A glutamate on a helix of bacterial 4-carboxymuconolactone decarboxylase, the target here, meets residues from both CDR1 and CDR2 of the starting nanobody. Beside it lies a stretch of threonine, leucine and histidine side chains, and CDR3 reaches past these toward the target's N-terminus. Every structure and binding effect described here is computed, not measured.

Target sequence: MDKVTAGRDAMSKFAPKFAELNDDVLFGEVWARKDKLSPRDRSLITVSALMASGILDTSLLHHIERAKANGVTATEMSEAPTQLAFYAGWPKAWAALRMAKDVYGEE

Starting nanobody: EVQLVESGGGLVQPGGSLTLSCAASGFTVSNAFMAWYRQAPGKKRELVAYITSSGRTYYMKSVKGRFTISRDNAKNSVYLQMNSLRAEDTAVYYCAAVTDYIFEEYWGQGTLVTVSS

The two are predicted to dock like this:
């Protein structure tokens, strides 16, 4: 298992503790607890949280692509924003579905 | 500091070819989701292609078969080879990155591609 250094590489001069927690705790411990919650479920939760919070930029596209790589199906990724539209708002769901269509849809 | 610097844009005739380059600094392209977007005057920015850290790729329907995204890890760069260019491909092309573990979004300043006879 490769050690994550991306947080340190990007942020250690300004926010060294945040960078450490990102690399060692978020990715080194939380994401590594695959026997407690699968990477698939963690990715679906992450996409859902970002969509609901209104983070609708390319980072959401990246997380949707990671969810596909972790085994979230096209049907599941269509259903999650559909449900969340009623709780988080329709414009956010539209934005997420457009990204998901690119990742999961036709070529 | 993170930077993405696009180059390779210019004026080209329909049917011609261009290679766009995106040189990255401050992070490693092999650990990032790398994408090309384009924006034509009066239109919304649209996703053209991406390549993931593991090498999975995507192309928008109108460019599939004509454009190729690639990565050169030694030069820390991403390329968009554009063949069979059409007038509709005229746009400012932007390189974008999202790093794998911090999910930080970065954008280049863009490079203009003009396809006209």
């Amino acid at each position: 298992m490769d050690k994550v250094t991306a947080g340190r590489d990007a942020m250690s001069k300004f926010a060294p503790k945040f960078a450490e927690l990102n690399d060692d705790v978020l990715f080194g411990e939380v994401w590594a607890r695959k026997d407690k919650l699968s990477p698939r479920d963690r990715s679906l939760i992450t996409v859902s949280a970002l969509m609901a919070s209104g983070i609708l930029d390319t980072s959401l596209l990246h997380h949707i692509e990671r969810a596909k790589a972790n085994g979230v199906t096209a049907t599941e990724m269509s259903e999650a924003p559909t449900q969340l539209a009623f709780y988080a708002g329709w414009p956010k769901a539209w934005a997420a579905l457009r990204m998901a269509k690119d990742v999961y849809g036709e070529e | 500091e993170v930077q993405l610097v696009e180059s390779g844009g210019g004026l080209v005739q329909p049917g011609g070819s261009l290679t766009l380059s995106c040189a990255a600094s401050g992070f490693t392209v092999s650990n990032a989701f790398m994408a090309w977007y384009r924006q034509a005057p009066g239109k919304k920015r649209e996703l053209v292609a991406y390549i993931t850290s593991s090498g999975r790729t995507y192309y928008m329907k109108s460019v599939k078969g004509r454009f190729t995204i690639s990565r050169d890890n030694a030069k820390n760069s991403v390329y968009l080879q554009m063949n069979s260019l059409r007038a509709e491909d005229t746009a400012v092309y932007y390189c974008a990155a999202v790093t794998d573990y911090i999910f930080e979004e970065y954008w280049g300043q863009g490079t203009l591609v003009t396809v006209s006879s």

Numbering is sequential along each chain and follows no antibody scheme. All substitutions are in the binder.

Bearing Y to G at position 106, the binder is predicted to bind less strongly. This CDR3 tyrosine has no steady target contact, yet the variant cannot be placed reliably. The contacts do not explain this, though glycine may loosen the loop's base.

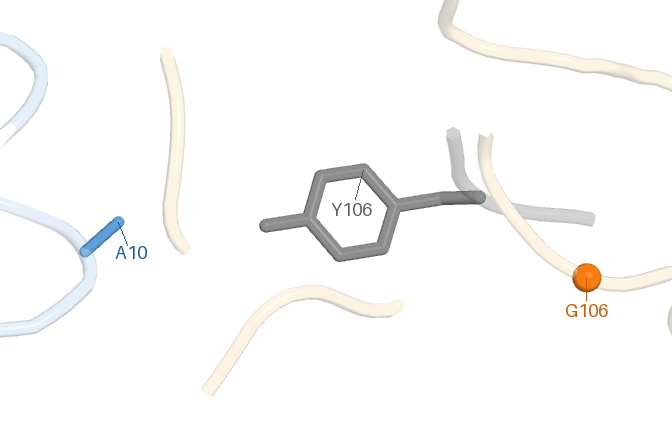
Y to G at position 106, laid onto the earlier pose near target A10, with the old side chain gray, the new one orange and target residues blue. The close-ups each come from a single predicted structure, whose polar contacts are dashed; the text follows the consensus of the predictions, so the two can differ.

Relative to the starting design, Y to A at position 50 is expected to bind worse. The CDR2 ring rests against target E65, and without it no dependable pose emerges. Alanine is probably too short to cover that surface.

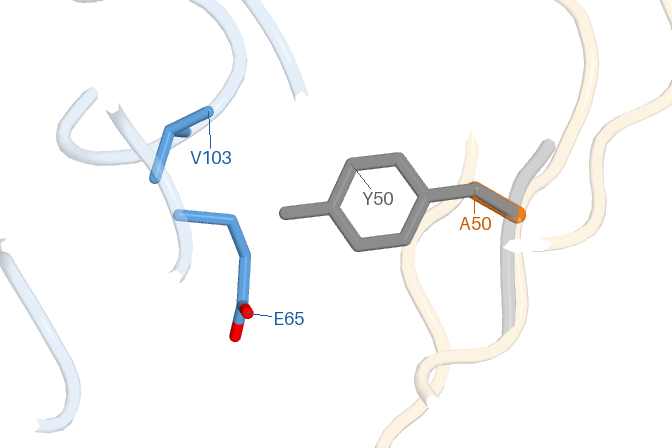
Y to A at position 50, laid onto the earlier pose near target E65 and V103.

Predicted affinity falls after D to Y at position 100. The CDR3 aspartate hydrogen-bonds to target H62, while the tyrosine variant has no clear placement. A bulky neutral ring may suit this polar spot poorly.

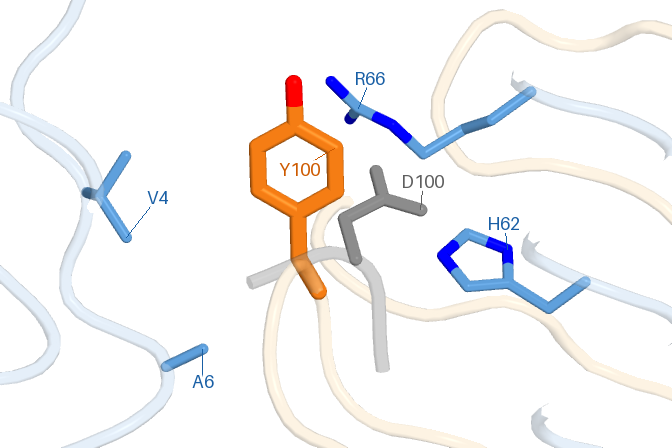
D to Y at position 100, with target V4, A6, H62 and R66.

The thing to know about R to K at position 56 is that it weakens the modelled interaction. This CDR2 arginine forms a salt bridge with target E65. Lysine keeps the charge but leaves the pose uncertain, suggesting that arginine's reach or broader hydrogen bonding matters.

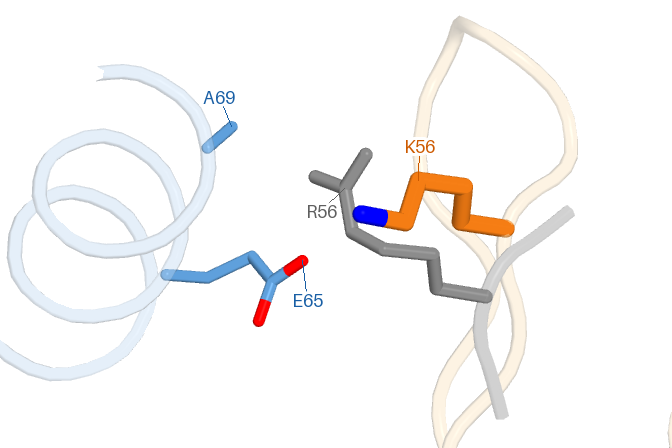
R to K at position 56, with target E65 and A69.

The computed effect of I to T at position 102 is better target engagement, making this the best design so far. Both side chains lie against target A6, but their CDR3 neighbors shift. Binder F103 trades target F27 and H62 for T46 and L50, and binder D100 loses its hydrogen bond to H62. The smaller, more polar threonine may let the loop settle differently.

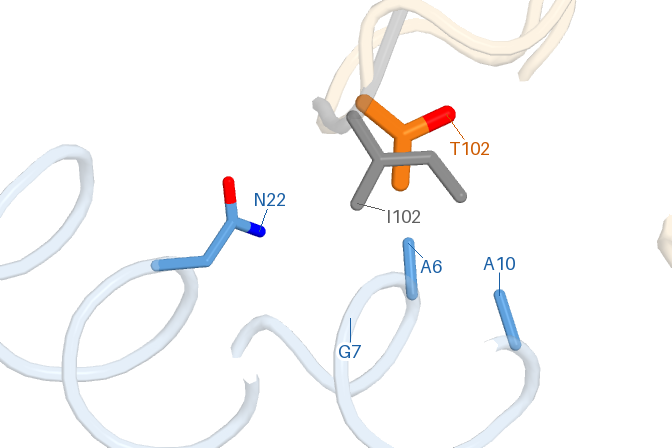
I to T at position 102, with target A6, G7, A10 and N22.

Bearing F to Y at position 33, Y to V at position 101 and E to V at position 104, the binder is predicted to bind far less strongly. Beforehand, binder F33 covers target T58, L61, H62 and E65. Binder Y101 meets target V4, A6 and F27 and makes a backbone hydrogen bond with N22, while binder E104 only grazes target M11. The variant has no trustworthy pose, and no single substitution can be blamed.

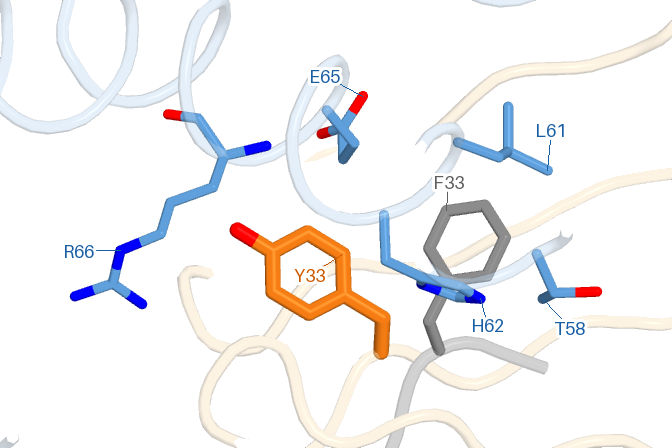
F to Y at position 33, with target T58, L61, H62 and E65.

Relative to the best design so far, F to L at position 33 is expected to bind worse. This CDR1 residue keeps target H62 and E65 but loses T58 and L61. Binder D100 regains its bond to H62, which apparently does not offset the reduced coverage in this design.

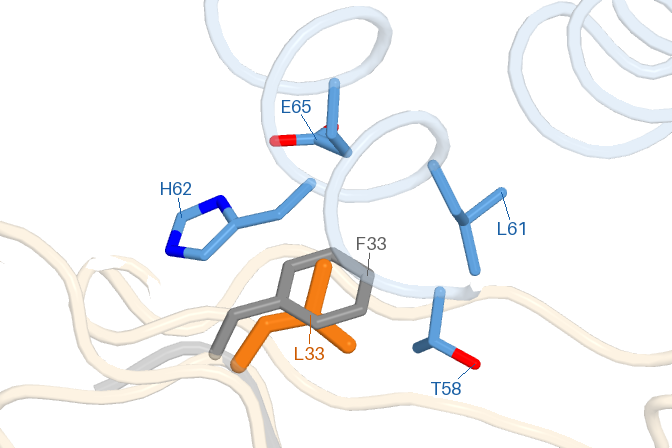
F to L at position 33, with target T58, L61, H62 and E65.

Predicted affinity drops after M to F at position 34, T to V at position 102 and F to W at position 103. Position 34 has no lasting target contact either way, and valine still meets target A6. Tryptophan keeps target L50 and H63 but loses T46. The larger ring may fit less well, although its effect is not isolated.

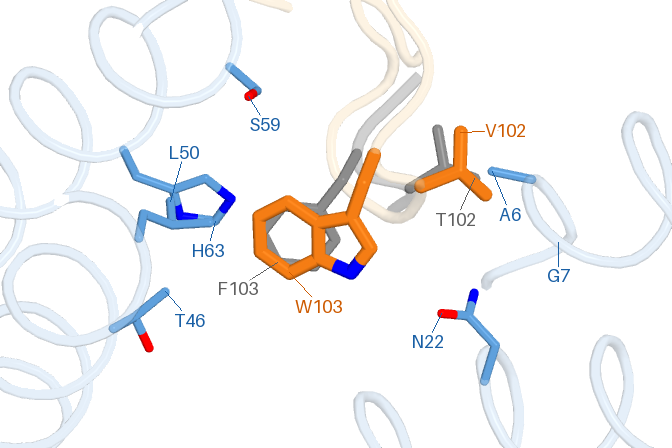
F to W at position 103 and T to V at position 102, with target A6, T46, L50 and H63.

D to E at position 100 weakens the modelled interaction. In the best design so far, the aspartate holds target R66 through a salt bridge and a backbone hydrogen bond. Glutamate keeps only the bridge, so length seems to matter as well as charge.

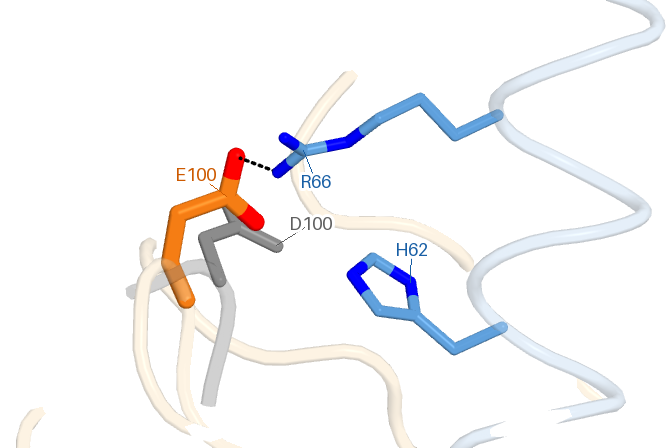
D to E at position 100, with target H62 and R66.

With T to A at position 52, computed target engagement is comparable, and the variant is not carried forward. Either CDR2 residue sits against target E65. Binder Y50 gains a hydrogen bond to E65, while binder R56 comes against the similarly charged target K68, and these changes may cancel.

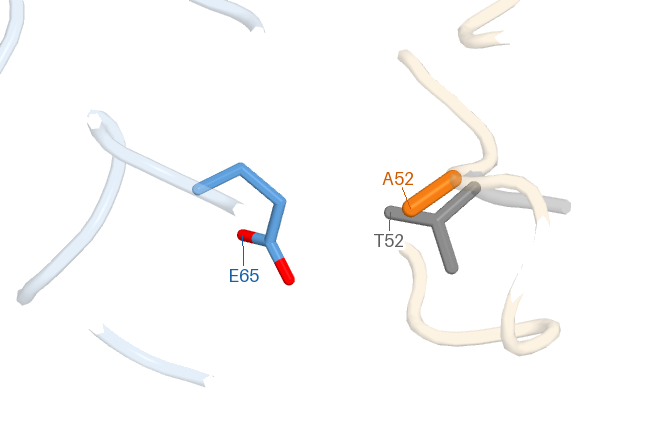
T to A at position 52, with target E65.

Bearing R to Y at position 56, the binder is predicted to bind much less strongly. Tyrosine cannot replace the salt bridge to target E65, and no reliable pose results. Lysine's milder loss suggests that positive charge supplies part of arginine's value.

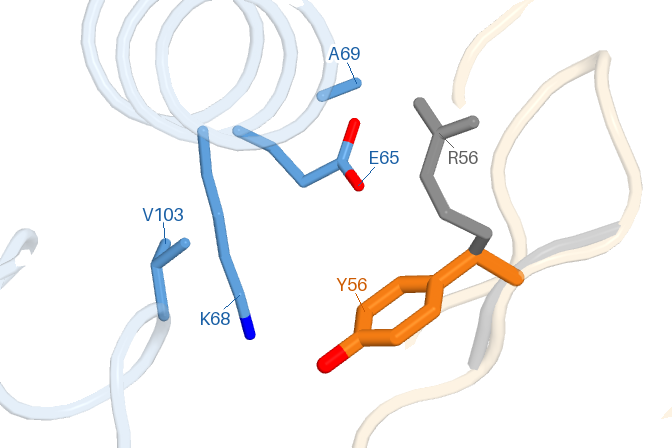
R to Y at position 56, laid onto the earlier pose near target E65, K68, A69 and V103.

Relative to the best design so far, N to I at position 31, S to D at position 54 and D to E at position 100 together are expected to bind worse. Positions 31 and 54 make no steady contact before or after. Glutamate again keeps only the salt bridge to target R66, and binder Y58 loses its hydrogen bond to target D102. Given its earlier result alone, the glutamate could account for the decline.

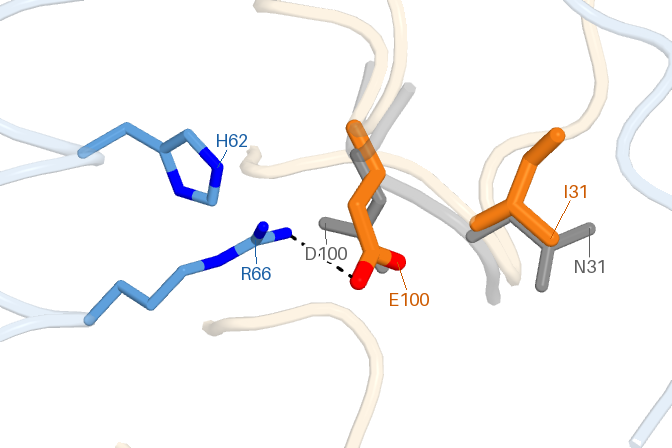
D to E at position 100 and N to I at position 31, with target H62 and R66.

After N to R at position 31, T to A at position 52 and T to P at position 99, predicted affinity improves greatly, and all three are carried forward. Position 31 in CDR1, previously without a steady partner, now forms a salt bridge with target D2. Binder A52 stays against target E65, again with binder Y50 bonding to E65 and binder R56 nearing target K68. Position 99 goes from brushing target A6 and H62 to brushing H62 alone, and binder T102 gains a backbone hydrogen bond with target H63. Alanine alone changes little, so the new bridge or a proline-stiffened CDR3 may be responsible, but neither is tested separately.

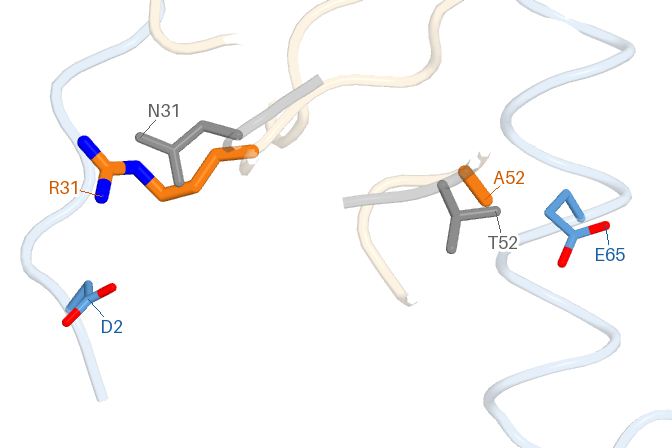
T to A at position 52 and N to R at position 31, with target D2 and E65.

The point about D to Q at position 100 is that it weakens the predicted interaction. The salt bridge to target R66 gives way to glancing contact with target A6, H62 and R66. Together with tyrosine and glutamate, this suggests a preference for a short acid.

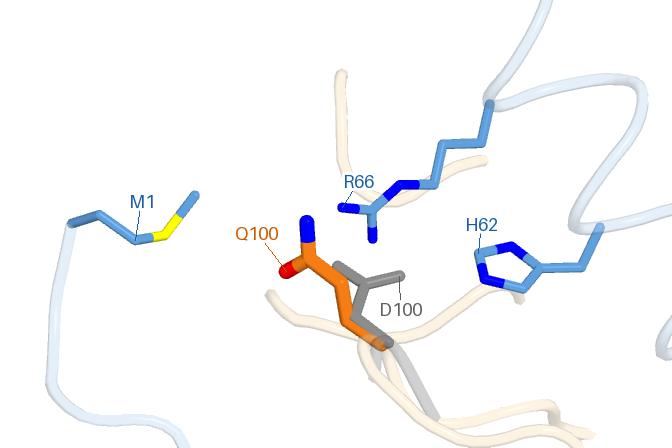
D to Q at position 100, with target M1, H62 and R66.

Y to V at position 106 has little effect on computed engagement, so tyrosine stays. Its faint contact with target A10 disappears while binder V2 comes against that alanine, perhaps compensating. Valine may support the loop better than glycine, although the two are tested in different designs.

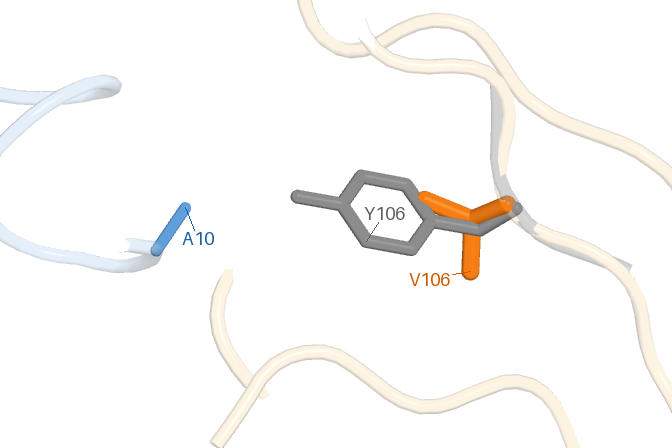
Y to V at position 106, with target A10.

Bearing Y to F at position 58, the binder is predicted to bind about as strongly, and the substitution is not kept. The CDR2 ring still lies against target D102 but no longer hydrogen-bonds to it, so the hydroxyl appears dispensable.

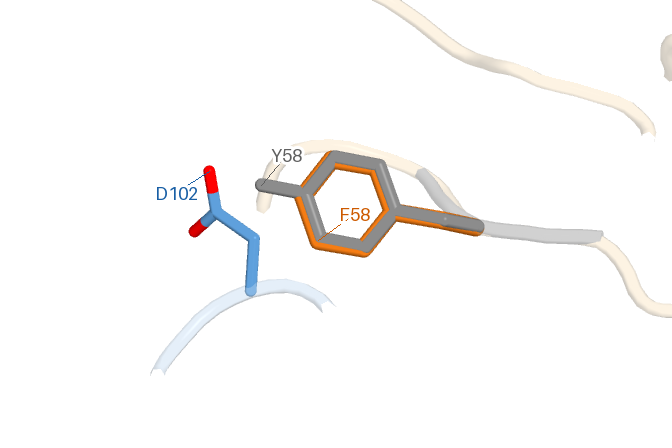
Y to F at position 58, with target D102.

Relative to the best design so far, F to I at position 33, Y to M at position 101 and E to Y at position 105 together are expected to bind far worse. The substitutions remove the ring spanning target T58, L61, H62 and E65, and the ring against target V4 and F27. They also remove a glutamate that hydrogen-bonds to the side chain and backbone of target T58, despite the acidic target D57 nearby. The new pose is too uncertain to show which loss matters most.

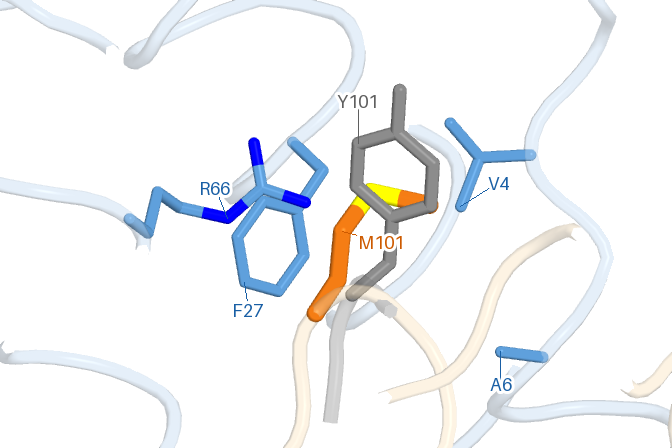
Y to M at position 101, laid onto the earlier pose near target V4, A6, F27 and R66.

Predicted affinity falls sharply after F to I at position 103. Phenylalanine nestles among target F27, T46, L50 and H63, and isoleucine reaches only L50 of these. The backbone hydrogen bond with target S59 survives, which points to lost packing in a pocket suited to a flat ring.

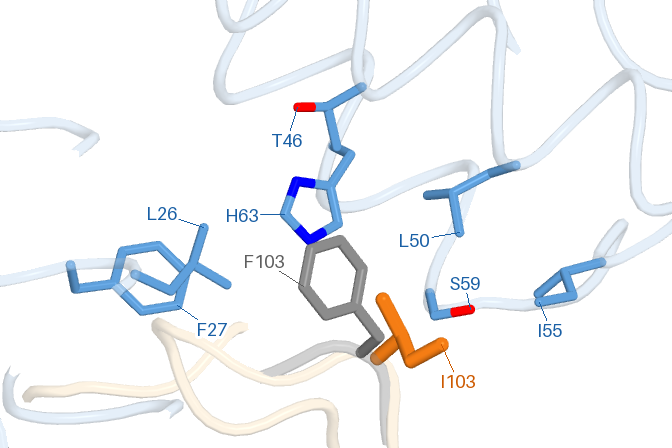
F to I at position 103, with target F27, T46, L50, S59 and H63.

Made in the current design, F to L at position 33 strengthens the modelled interaction and is kept. Leucine gives up target T58 but this time retains L61 along with H62 and E65. Binder R56 gains packing on target V103 and a hydrogen bond to its backbone, while binder L47 leaves target L61 and binder F103 loses its bond with target S59. The same substitution fares worse before positions 31, 52 and 99 change, so its value appears to depend on one or more of them.

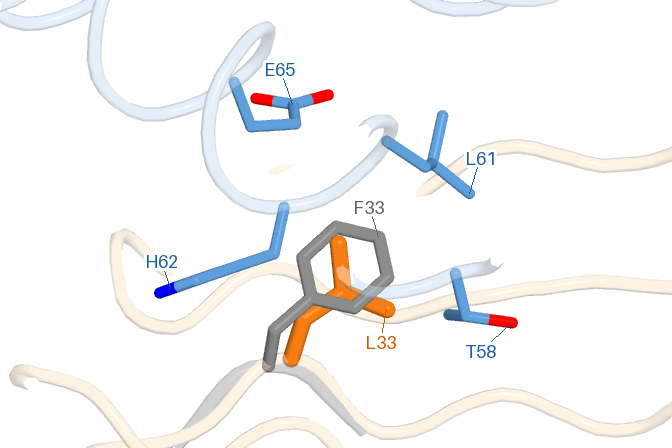
F to L at position 33, beside target T58, L61, H62 and E65.

This last variant is the best overall and is predicted to bind far better than the start. It carries R31, L33, A52, P99 and T102, and its interface is modelled with confidence.

Final sequence: EVQLVESGGGLVQPGGSLTLSCAASGFTVSRALMAWYRQAPGKKRELVAYIASSGRTYYMKSVKGRFTISRDNAKNSVYLQMNSLRAEDTAVYYCAAVPDYTFEEYWGQGTLVTVSS

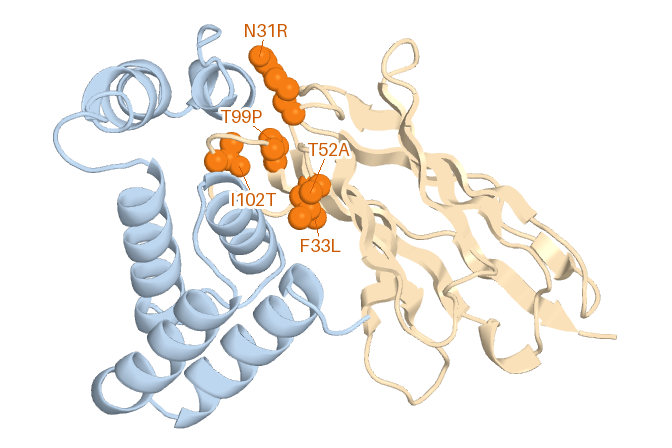
The final complex, with the target pale blue, the binder pale orange and side chains that differ from the start as orange spheres.

The predictions favor a binder that surrounds target E65, with arginine at position 56 for the salt bridge, tyrosine at 50 and a small residue at 52. In CDR3 they favor phenylalanine at 103 for the pocket of target F27, T46, L50 and H63, aspartate at 100 near target H62 and R66, and threonine over isoleucine at 102. Arginine at 31, facing target D2, and proline at 99 are supported only as part of a combination. Binder Y101 and E105 look worth keeping, though they too are changed only in groups. Position 33 suits a hydrophobic side chain that reaches target L61, with the choice of leucine or phenylalanine depending on the rest of the design. Position 58 tolerates phenylalanine and 106 tolerates valine. The predictions argue against glycine at 106, trimming the ring at 50, replacing the arginine at 56, lengthening or neutralizing the acid at 100, and giving up the ring at 103.